Reading a nanobody's grip on a NusG-like N-terminal domain

Two phenylalanines sit side by side in a loop of this target, a bacterial NusG-like N-terminal domain, and they give the binding site a greasy, aromatic edge. Around them lie a helix with isoleucine, leucine and small polar residues, and a second helical stretch that ends in a serine and an arginine. The binder is a nanobody, which reaches this surface with three loops, CDR1 to CDR3. Each change below is judged by a structure prediction model's confidence in the interface; poses and outcomes alike are computed, not measured.

Target sequence: MDKEWFVIRTKSRQENLAKEHYSRQGFSVYLPVIKKTIRHARRVSDTVRPFFPGYLFLYLAPNERDWTAISSTIGSIGPVHFGDNYPSVPSSIISNLKTLEDDKGHIANLIEYSRLQKGDKIRIMHGELEGLDGIYVELRGEDRAMILLDFLQRRVTATVPLTAIEAG
Starting binder sequence: QVQLQESGGGLVQPGGSLRLSCAASGSNFSLLTMGWYRQAPGKQREQVATINILGREFYADSVKGRFTISRDNAKNTVYLQMNSLKPEDTAVYYCNANRFFWAPFGDESWGQGTQVTVSS

Backbone model:
């Protein structure tokens, strides 16, 4: 039976824990992660976070594995399923994810902006408008976002660098 | 929903060249990972080349050095320049566009395909 990719739901903030335990069981595990820049108390640091919070992927032959053991793994809620079936993930999706990774296996933070849709909630993470919440409207040019925010009890439009916002 | 339209396929002799184009509409093109896949009769569809939103390119081993993927964000178009064509390159070539969201699945769109035939 050919191996396929399957989606595993993990417990909140336990994606790495689940990956670790799946790896110990001999599973081929893919947990895509994204580099995030965090500004706190005038410090700038990079962190690595799951690209899909609460999810990871397993590469396995579906007829050769005990699905109960998959569901009972520490950190895991279990495989995503529809009825009695565990849908596989197209290999093109996994291949495209891997093309986004740098030489350390991390997806660049700029990729996060490819996930924004009109109406998404955002927070301004630095700059003159730091700390304000807004609504993403559209991309302006290649590196800026037009957003709607409430300022002094008025709804206003602002254009800020993409790197200054985080999806909420 | 992204709509994709391929063009540029045809009949070519071994050693020849073709340039495929794929025009995208219905989404911001600069946010799409674009790719070319191909499917020969009786075989599974396989990745040929991919160019992501950062401009990084990937090629299948079978086409490295002969094919070049490129994108023109101003024209919402991705290209596949195919040189030194071999009969083994005969297939329907499909354009692919992908964008990721919160869930592990993103939107994935395929074109209708364009036939490339390499024969003497």
């Amino acid at each position: 039976m050919d191996k396929e990719w399957f989606v595993i739901r993990t417990k909140s903030r336990q994606e790495n824990l689940a990956k670790e335990h799946y790896s110990r069981q001999g599973f081929s595990v893919y947990l895509p992660v994204i580099k995030k820049t965090i500004r706190h108390a005038r410090r700038v640091s990079d962190t690595v976070r799951p690209f899909f919070p609460g999810y990871l992927f397993l590469y396995l032959a579906p007829n050769e594995r005990d699905w109960t053991a998959i569901s009972s793994t520490i950190g895991s809620i279990g495989p995503v399923h529809f009825g009695d079936n565990y849908p596989s993930v197209p290999s093109s999706i996994i291949s495209n994810l891997k093309t986004l990774e740098d030489d350390k296996g991390h997806i660049a933070n700029l990729i996060e902006y490819s996930r924004l849709q009109k109406g998404d909630k955002i927070r301004i993470m630095h700059g003159e408008l730091e700390g304000l919440d807004g609504i993403y409207v559209e991309l302006r040019g290649e590196d800026r976002a037009m957003i709607l925010l409430d300022f002094l009890q008025r709804r206003v439009t602002a254009t800020v660098p993409l790197t200054a916002i985080e999806a909420g | 929903q992204v709509q994709l339209q391929e063009s540029g396929g045809g009949l070519v002799q071994p050693g020849g060249s073709l340039r495929l184009s794929c025009a995208a509409s219905g989404s911001n093109f600069s946010l799409l990972t674009m790719g070319w896949y191909r499917q020969a009769p009786g075989k599974q569809r396989e990745q040929v080349a991919t160019i992501n939103i950062l401009g990084r390119e990937f090629y299948a081993d079978s086409v490295k050095g002969r094919f070049t993927i490129s994108r023109d964000n101003a024209k919402n178009t991705v290209y596949l320049q195919m040189n030194s064509l071999k009969p083994e390159d005969t297939a329907v070539y499909y354009c692919n566009a992908n964008r990721f969201f919160w869930a592990p699945f993103g939107d994935e769109s395929w074109g209708q395909g364009t036939q490339v035939t390499v024969s003497s």

The pair is Phe51 and Phe52. Numbers run sequentially along each chain, so the binder's do not follow an antibody scheme. The reference is the best design so far, beginning with the starting one.

Round 1. Tell me what N28D in CDR1 with R99Y, F100L and P104S in CDR3 does to affinity for the target.

Result: Lowers it, by prediction; the reference stays. In the reference, the Arg99 side chain hydrogen-bonds to the backbone of target Ser114 and Leu116, Phe100 packs against Ile93, Asn96, Leu97 and Leu100, and Pro104 covers Val7, Phe52, Tyr55 and Phe57. Asn28 has no steady contact. The variant is not placed with confidence. Tyrosine lacks arginine's charge, which may matter, but the four substitutions cannot be separated.

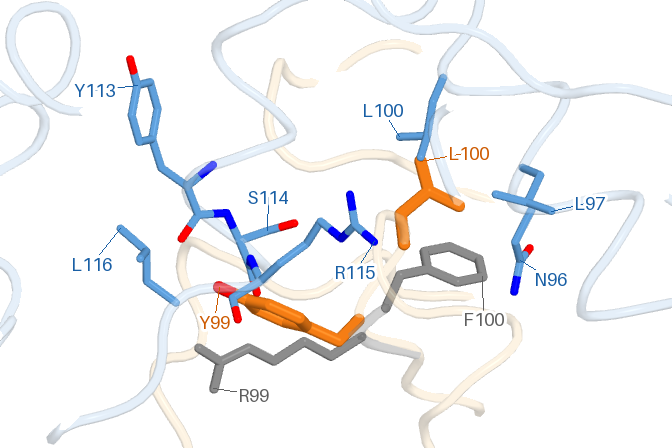
F100L and R99Y, new side chains orange and old ones gray, laid onto the earlier pose near target residues Asn96, Leu97, Leu100, Ser114 and Leu116 in blue. Only one of the repeated predictions is pictured each time, with dashes for its possible hydrogen bonds; the discussion ignores those that don't recur across predictions.

Round 2. Indicate whether T33N, in CDR1, raises, lowers, or preserves binding to the target.

Result: Raises it, by a large predicted margin, and Asn33 joins the reference. Thr33 packs on target Asn96; Asn33 only grazes Asn96 and Leu100. Elsewhere, binder Phe101 gains packing on Arg115. These modest shifts do not explain so large a gain.

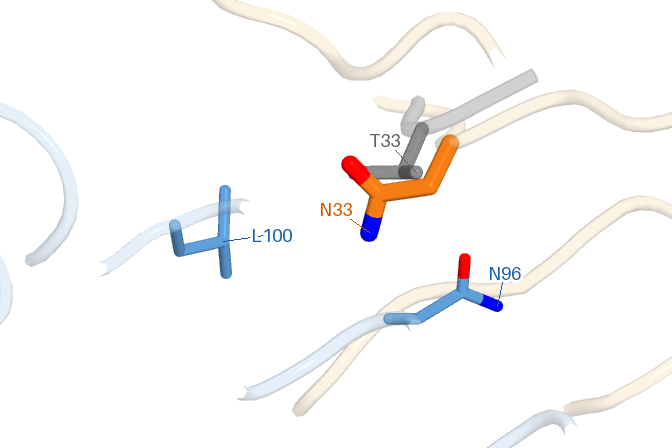
T33N beside target residues Asn96 and Leu100.

Round 3. Can N52S, in CDR2, be regarded as beneficial for engagement of the target?

Result: No, it is detrimental, and the predicted drop is large; Asn52 stays. Its side chain hydrogen-bonds to both the backbone and side chain of target Thr99 and packs on Leu100. With Ser52 the model finds no reliable pose. Serine is smaller, so it probably cannot keep all of these contacts.

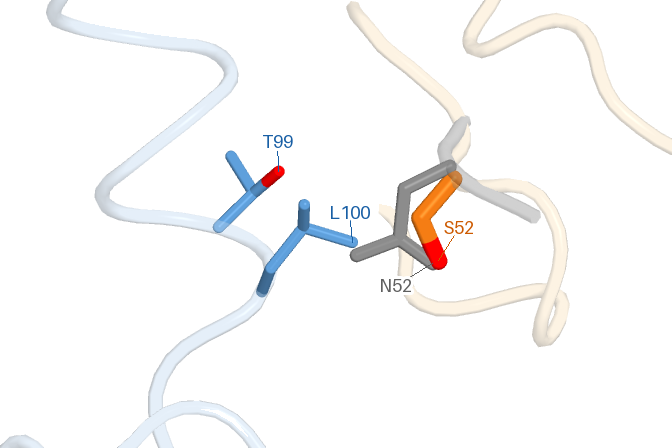
N52S laid onto the earlier pose, with target residues Thr99 and Leu100.

Round 4. Give me a call on N33E, in CDR1: keep, cut, or indifferent?

Result: Cut; predicted binding worsens greatly, and Asn33 remains. The neutral Asn33 lightly touches target Asn96 and Leu100, whereas the Glu33 design has no trustworthy pose. A likely reason is that glutamate brings a negative charge up against greasy Leu100.

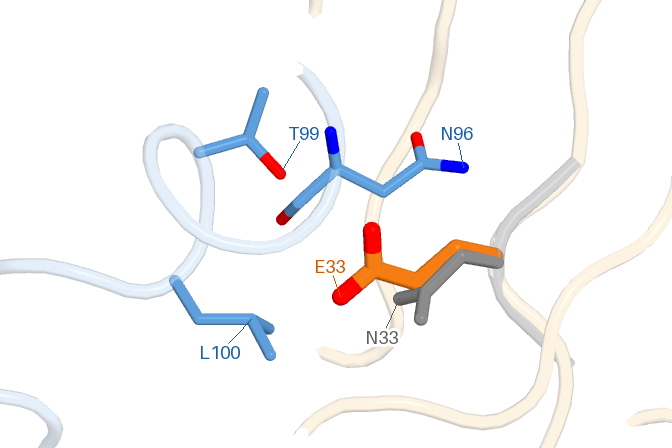
N33E laid onto the earlier pose, with target residues Asn96, Thr99 and Leu100.

Round 5. Tell me what L54I, in CDR2, does to affinity for the target.

Result: Lowers it, with a large predicted loss; Leu54 stays. Leu54 packs on target Ile111, while Ile54 makes only slight contact with Leu110 and Ile111. Asn33 and Phe105 gain packing on Asn96 and Val89, but Tyr37, Phe100 and Phe101 lose theirs on Ser92, Phe52 and Arg115. Both side chains are equally greasy, so the difference is presumably one of shape.

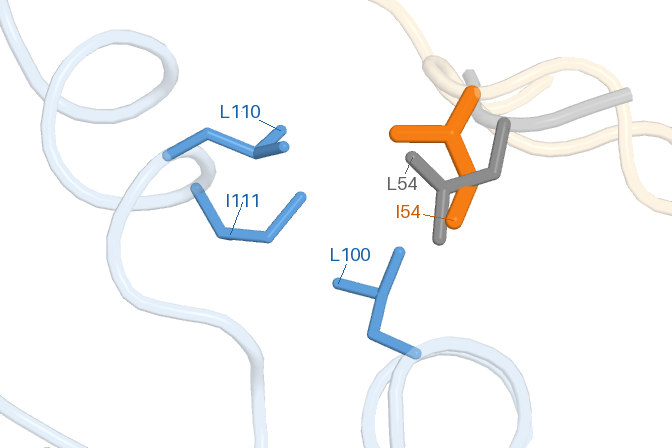
L54I beside target residues Leu100, Leu110 and Ile111.

Round 6. Indicate whether N28A and L31W in CDR1, I53L in CDR2 and P104K in CDR3 together raise, lower, or preserve binding to the target.

Result: Lowers it, again by a wide predicted margin, so none is carried forward. In the reference Leu31 packs on target Tyr113 and Ser114, Ile53 on Ile111, and Pro104 on Val7, Phe52, Tyr55 and Phe57; Asn28 grazes Leu139. The new pose is too uncertain to read. Lysine's charge may suit Pro104's greasy surroundings poorly, though the blame could lie with any of the four.

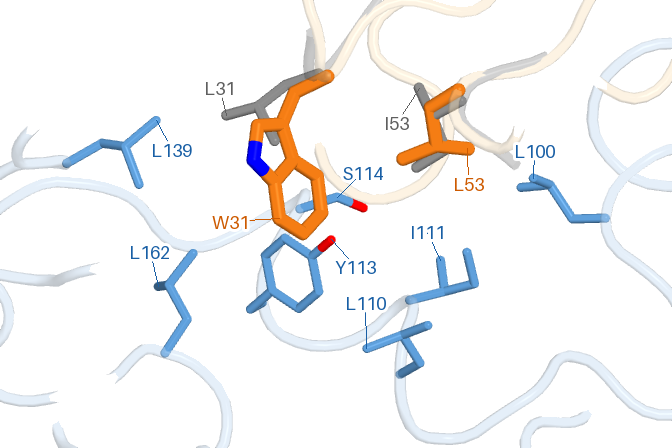
L31W and I53L laid onto the earlier pose, with target residues Leu110, Ile111, Tyr113 and Ser114.

Round 7. Can I53L and F58I in CDR2, with F100G and F101L in CDR3, be regarded as beneficial for engagement of the target?

Result: No, the set is detrimental, with a large predicted loss; the reference is unchanged. Phe100 packs on target Phe51, Phe52, Ile93, Asn96, Leu97 and Leu100, but Gly100 merely brushes Ile93 and Asn96. Leu53 loses its hold on Ile111. Ile58 packs on Ser95, Lys98 and Thr99, where Phe58 had only Thr99, and Leu101 trades Arg115 and Gln117 for Phe51 and Leu97. The whole binder is posed differently. Glycine has no side chain to fill Phe100's place, a plausible contributor that this group cannot isolate.

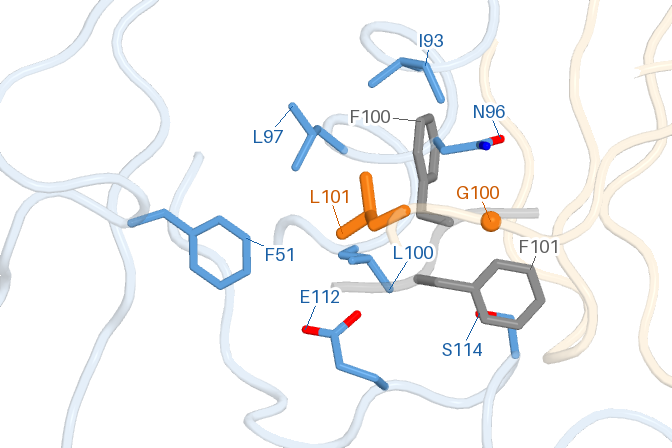
F100G and F101L beside target residues Phe51, Ile93, Asn96, Leu97 and Leu100.

Round 8. Give me a call on R56S in CDR2 with N98D, F100M and P104F in CDR3: keep, cut, or indifferent?

Result: Cut; binding is predicted to worsen greatly, and all four original residues stay. The Arg56 side chain hydrogen-bonds to the backbone of target Glu101, Asn98 skims Ile93 and Asn96, and Phe100 and Pro104 hold the greasy contacts already described. No dependable pose replaces them. Asp98 would put a charge beside Ile93, one possible cause among four.

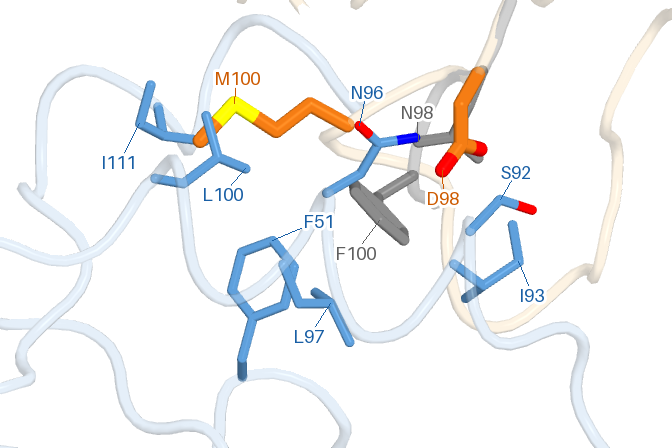
F100M and N98D laid onto the earlier pose, with target residues Phe51, Ile93, Asn96, Leu97 and Leu100.

Round 9. Tell me what I53V and L54E in CDR2, with F100D and A103V in CDR3, does to affinity for the target.

Result: Lowers it, by a large predicted amount; the reference holds. Ile53 and Leu54 both pack on target Ile111, Phe100 fills its greasy pocket, and Ala103 lightly meets Phe52 and Tyr55. The variant's pose is unreliable. Two new negative charges in greasy surroundings probably hurt, but their separate shares are unknown.

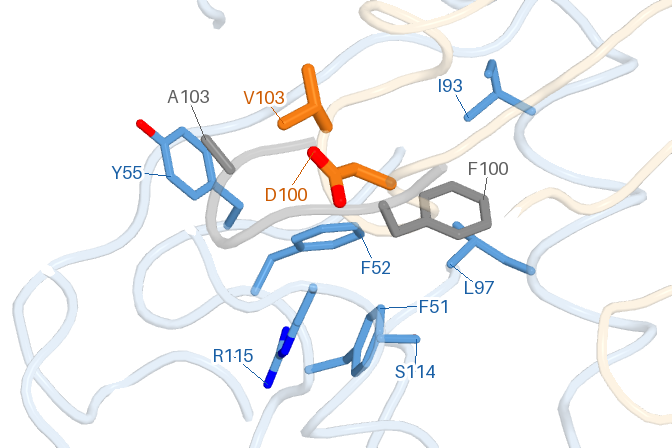
F100D and A103V laid onto the earlier pose, with target residues Phe51, Phe52, Tyr55, Ile93 and Leu97.

Round 10. Indicate whether G106W, in CDR3, raises, lowers, or preserves binding to the target.

Result: Raises it, a plain predicted gain, and Trp106 enters the reference. Gly106 has no steady contact; Trp106 packs on target Phe57, Val89 and Ile93. Leu54 also gains Leu100, and Trp102 gains hydrogen bonds with the backbones of Glu112 and Arg115, while Phe101 loses Arg115 and Pro104 loses Val7 and Phe52. The large aromatic ring likely helps by covering greasy surface that glycine leaves bare.

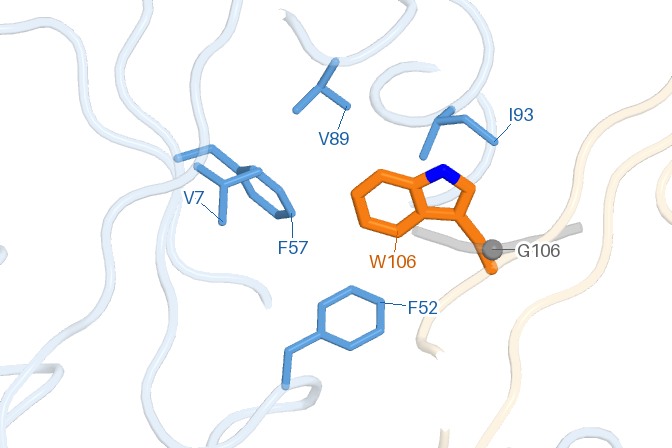
G106W beside target residues Val7, Phe52, Phe57, Val89 and Ile93.

Round 11. Can F58L, in CDR2, be regarded as beneficial for engagement of the target?

Result: No, it is inconsequential by prediction, and Phe58 stays. Either side chain packs on target Thr99, which probably explains the flat outcome. Elsewhere Phe100 gains Arg115, Leu54 loses Leu100, and Trp102 loses its backbone bond with Arg115.

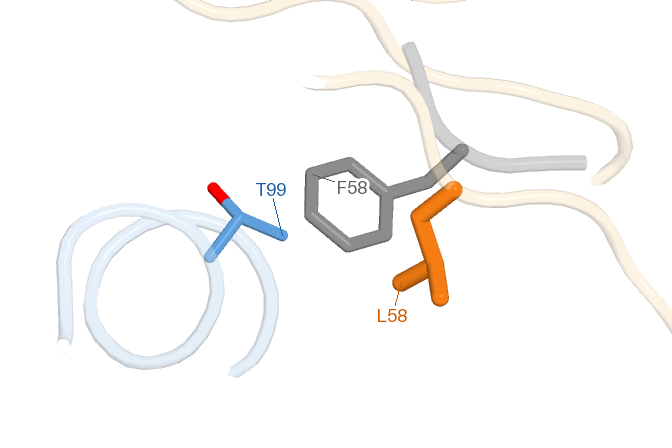
F58L beside target residue Thr99.

Round 12. Give me a call on E108F, in CDR3: keep, cut, or indifferent?

Result: Cut; predicted binding worsens greatly, and Glu108 remains. Its side chain hydrogen-bonds to target Ser92 and packs on Ile93. The Phe108 design has no settled pose. Phenylalanine's side chain cannot form that hydrogen bond, a likely part of the loss.

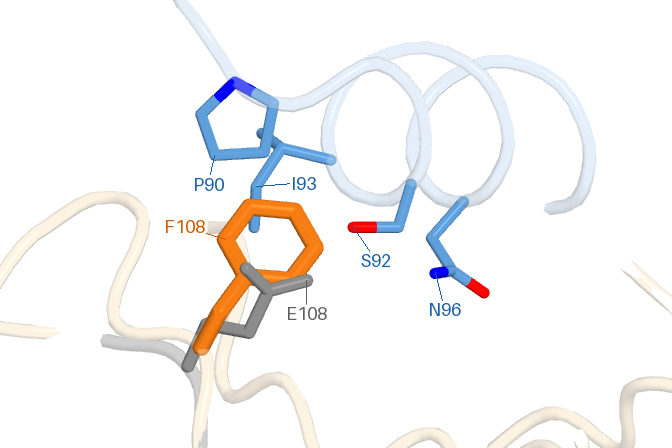
E108F laid onto the earlier pose, with target residues Pro90, Ser92, Ile93 and Asn96.

Round 13. Tell me what I53M and L54F in CDR2, with W102F and W106G in CDR3, does to affinity for the target.

Result: Lowers it, with a large predicted loss; nothing is carried forward. Trp102 hydrogen-bonds to target Glu112 and packs on Glu112, Arg115, Leu116, Ile122, Glu166 and Ala167. Ile53 and Leu54 pack on Ile111, Leu54 also on Leu100, and Trp106 on Phe57, Val89 and Ile93. The variant gives no firm pose. Removing Trp106's bulk fits the loss, given round 10, but the other three may contribute.

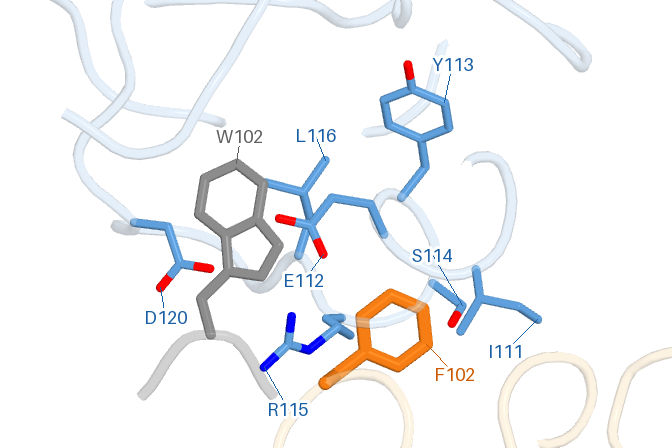
W102F laid onto the earlier pose, with target residues Glu112, Ser114, Arg115 and Leu116.

Round 14. Indicate whether A103L, in CDR3, raises, lowers, or preserves binding to the target.

Result: Preserves it, by prediction, and Ala103 stays. Ala103's backbone hydrogen-bonds to target Gln117; Leu103 has no steady contact, and Trp102 loses its backbone bond with Arg115. The contacts do not show why these losses cost so little.

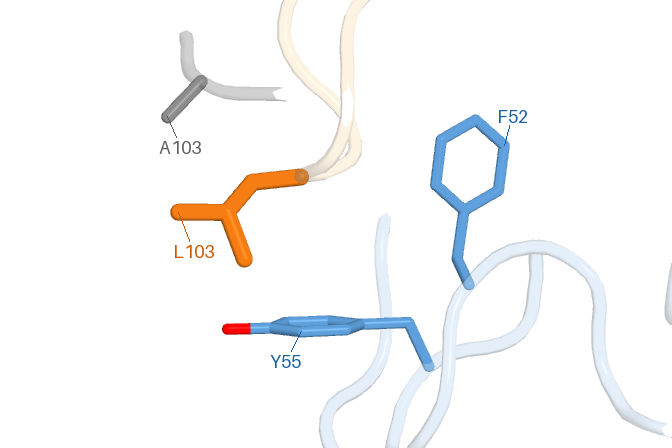
A103L near target residues Phe52 and Tyr55, with the old binder laid onto the new pose.

Round 15. Can N52S in CDR2, with N98V, F101T and W102F in CDR3, be regarded as beneficial for engagement of the target?

Result: Yes, the set is beneficial, a plain predicted gain, and all four substitutions join the reference. Ser52 keeps packing on target Thr99 but loses the hydrogen bonds and Leu100. Val98 packs on Ile93 and Asn96 as Asn98 did, and Thr101 keeps its backbone bond to Arg115 and its packing on Gln117. Phe102 loses Trp102's hydrogen bonds yet still packs on Glu112, Arg115, Leu116 and Ala167. Asn33 gains hydrogen bonds to Asn96 and packing on Leu100, while Leu54 loses Leu100 and Phe58 loses Thr99. Greasy Val98 may suit Ile93 better than asparagine, but the gain belongs to the group.

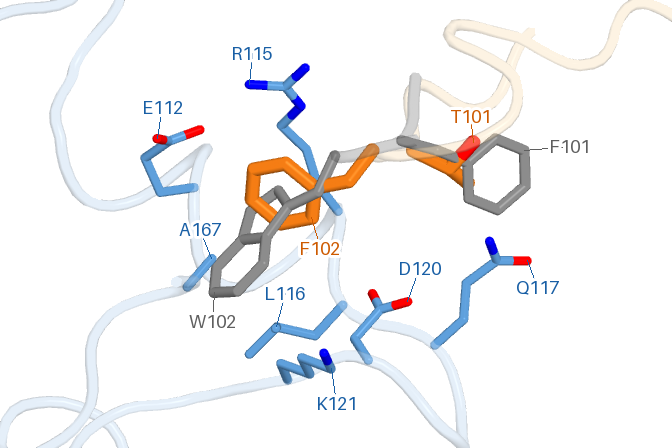
W102F and F101T beside target residues Glu112, Arg115, Leu116, Gln117 and Ala167.

Round 16. Give me a call on F58A, in CDR2: keep, cut, or indifferent?

Result: Indifferent; predicted binding is flat, and Phe58 stays. Phe58 and Ala58 both graze target Thr99 and little else, so the lost bulk probably had little to do here.

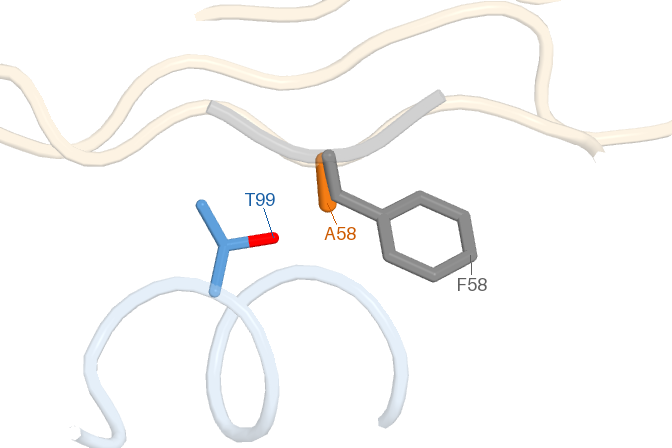
F58A beside target residue Thr99.

The overall best is therefore the round 15 design, which carries T33N, N52S, N98V, F101T, W102F and G106W and is predicted to bind far better than the start.

Final binder sequence: QVQLQESGGGLVQPGGSLRLSCAASGSNFSLLNMGWYRQAPGKQREQVATISILGREFYADSVKGRFTISRDNAKNTVYLQMNSLKPEDTAVYYCNAVRFTFAPFWDESWGQGTQVTVSS

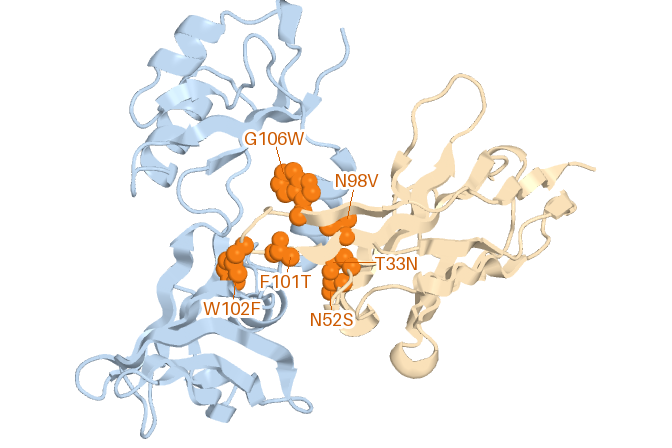
The whole final complex, target pale blue and binder pale orange, with the side chains that differ from the start as orange spheres.

What does this target want from a binder? The predictions favor a large aromatic at 106, over Phe52, Phe57, Val89 and Ile93, and leucine at 54, against Ile111, where even isoleucine costs much. They favor neutral asparagine at 33, near Asn96 and Leu100, over threonine or glutamate, and glutamate over phenylalanine at 108, beside Ser92.

Other lessons stay tentative, because the substitutions came in groups. Phe100 has the broadest greasy contact, and every set that replaces it loses. Arg99 and Arg56 reach the backbones of Ser114, Leu116 and Glu101, and Arg56 also forms a salt bridge with Asp103 in the final model, so keeping both seems prudent. Position 102 accepts phenylalanine in the final set. Serine at 52 fails alone in an early background yet sits in the best design, so its value depends on its neighbors.

Position 58 tolerates leucine or alanine, and 103 tolerates leucine, so neither looks like a place to seek gains. Above all, avoid a negative charge at 33; sets that place one at 54, 98 or 100 also fare badly.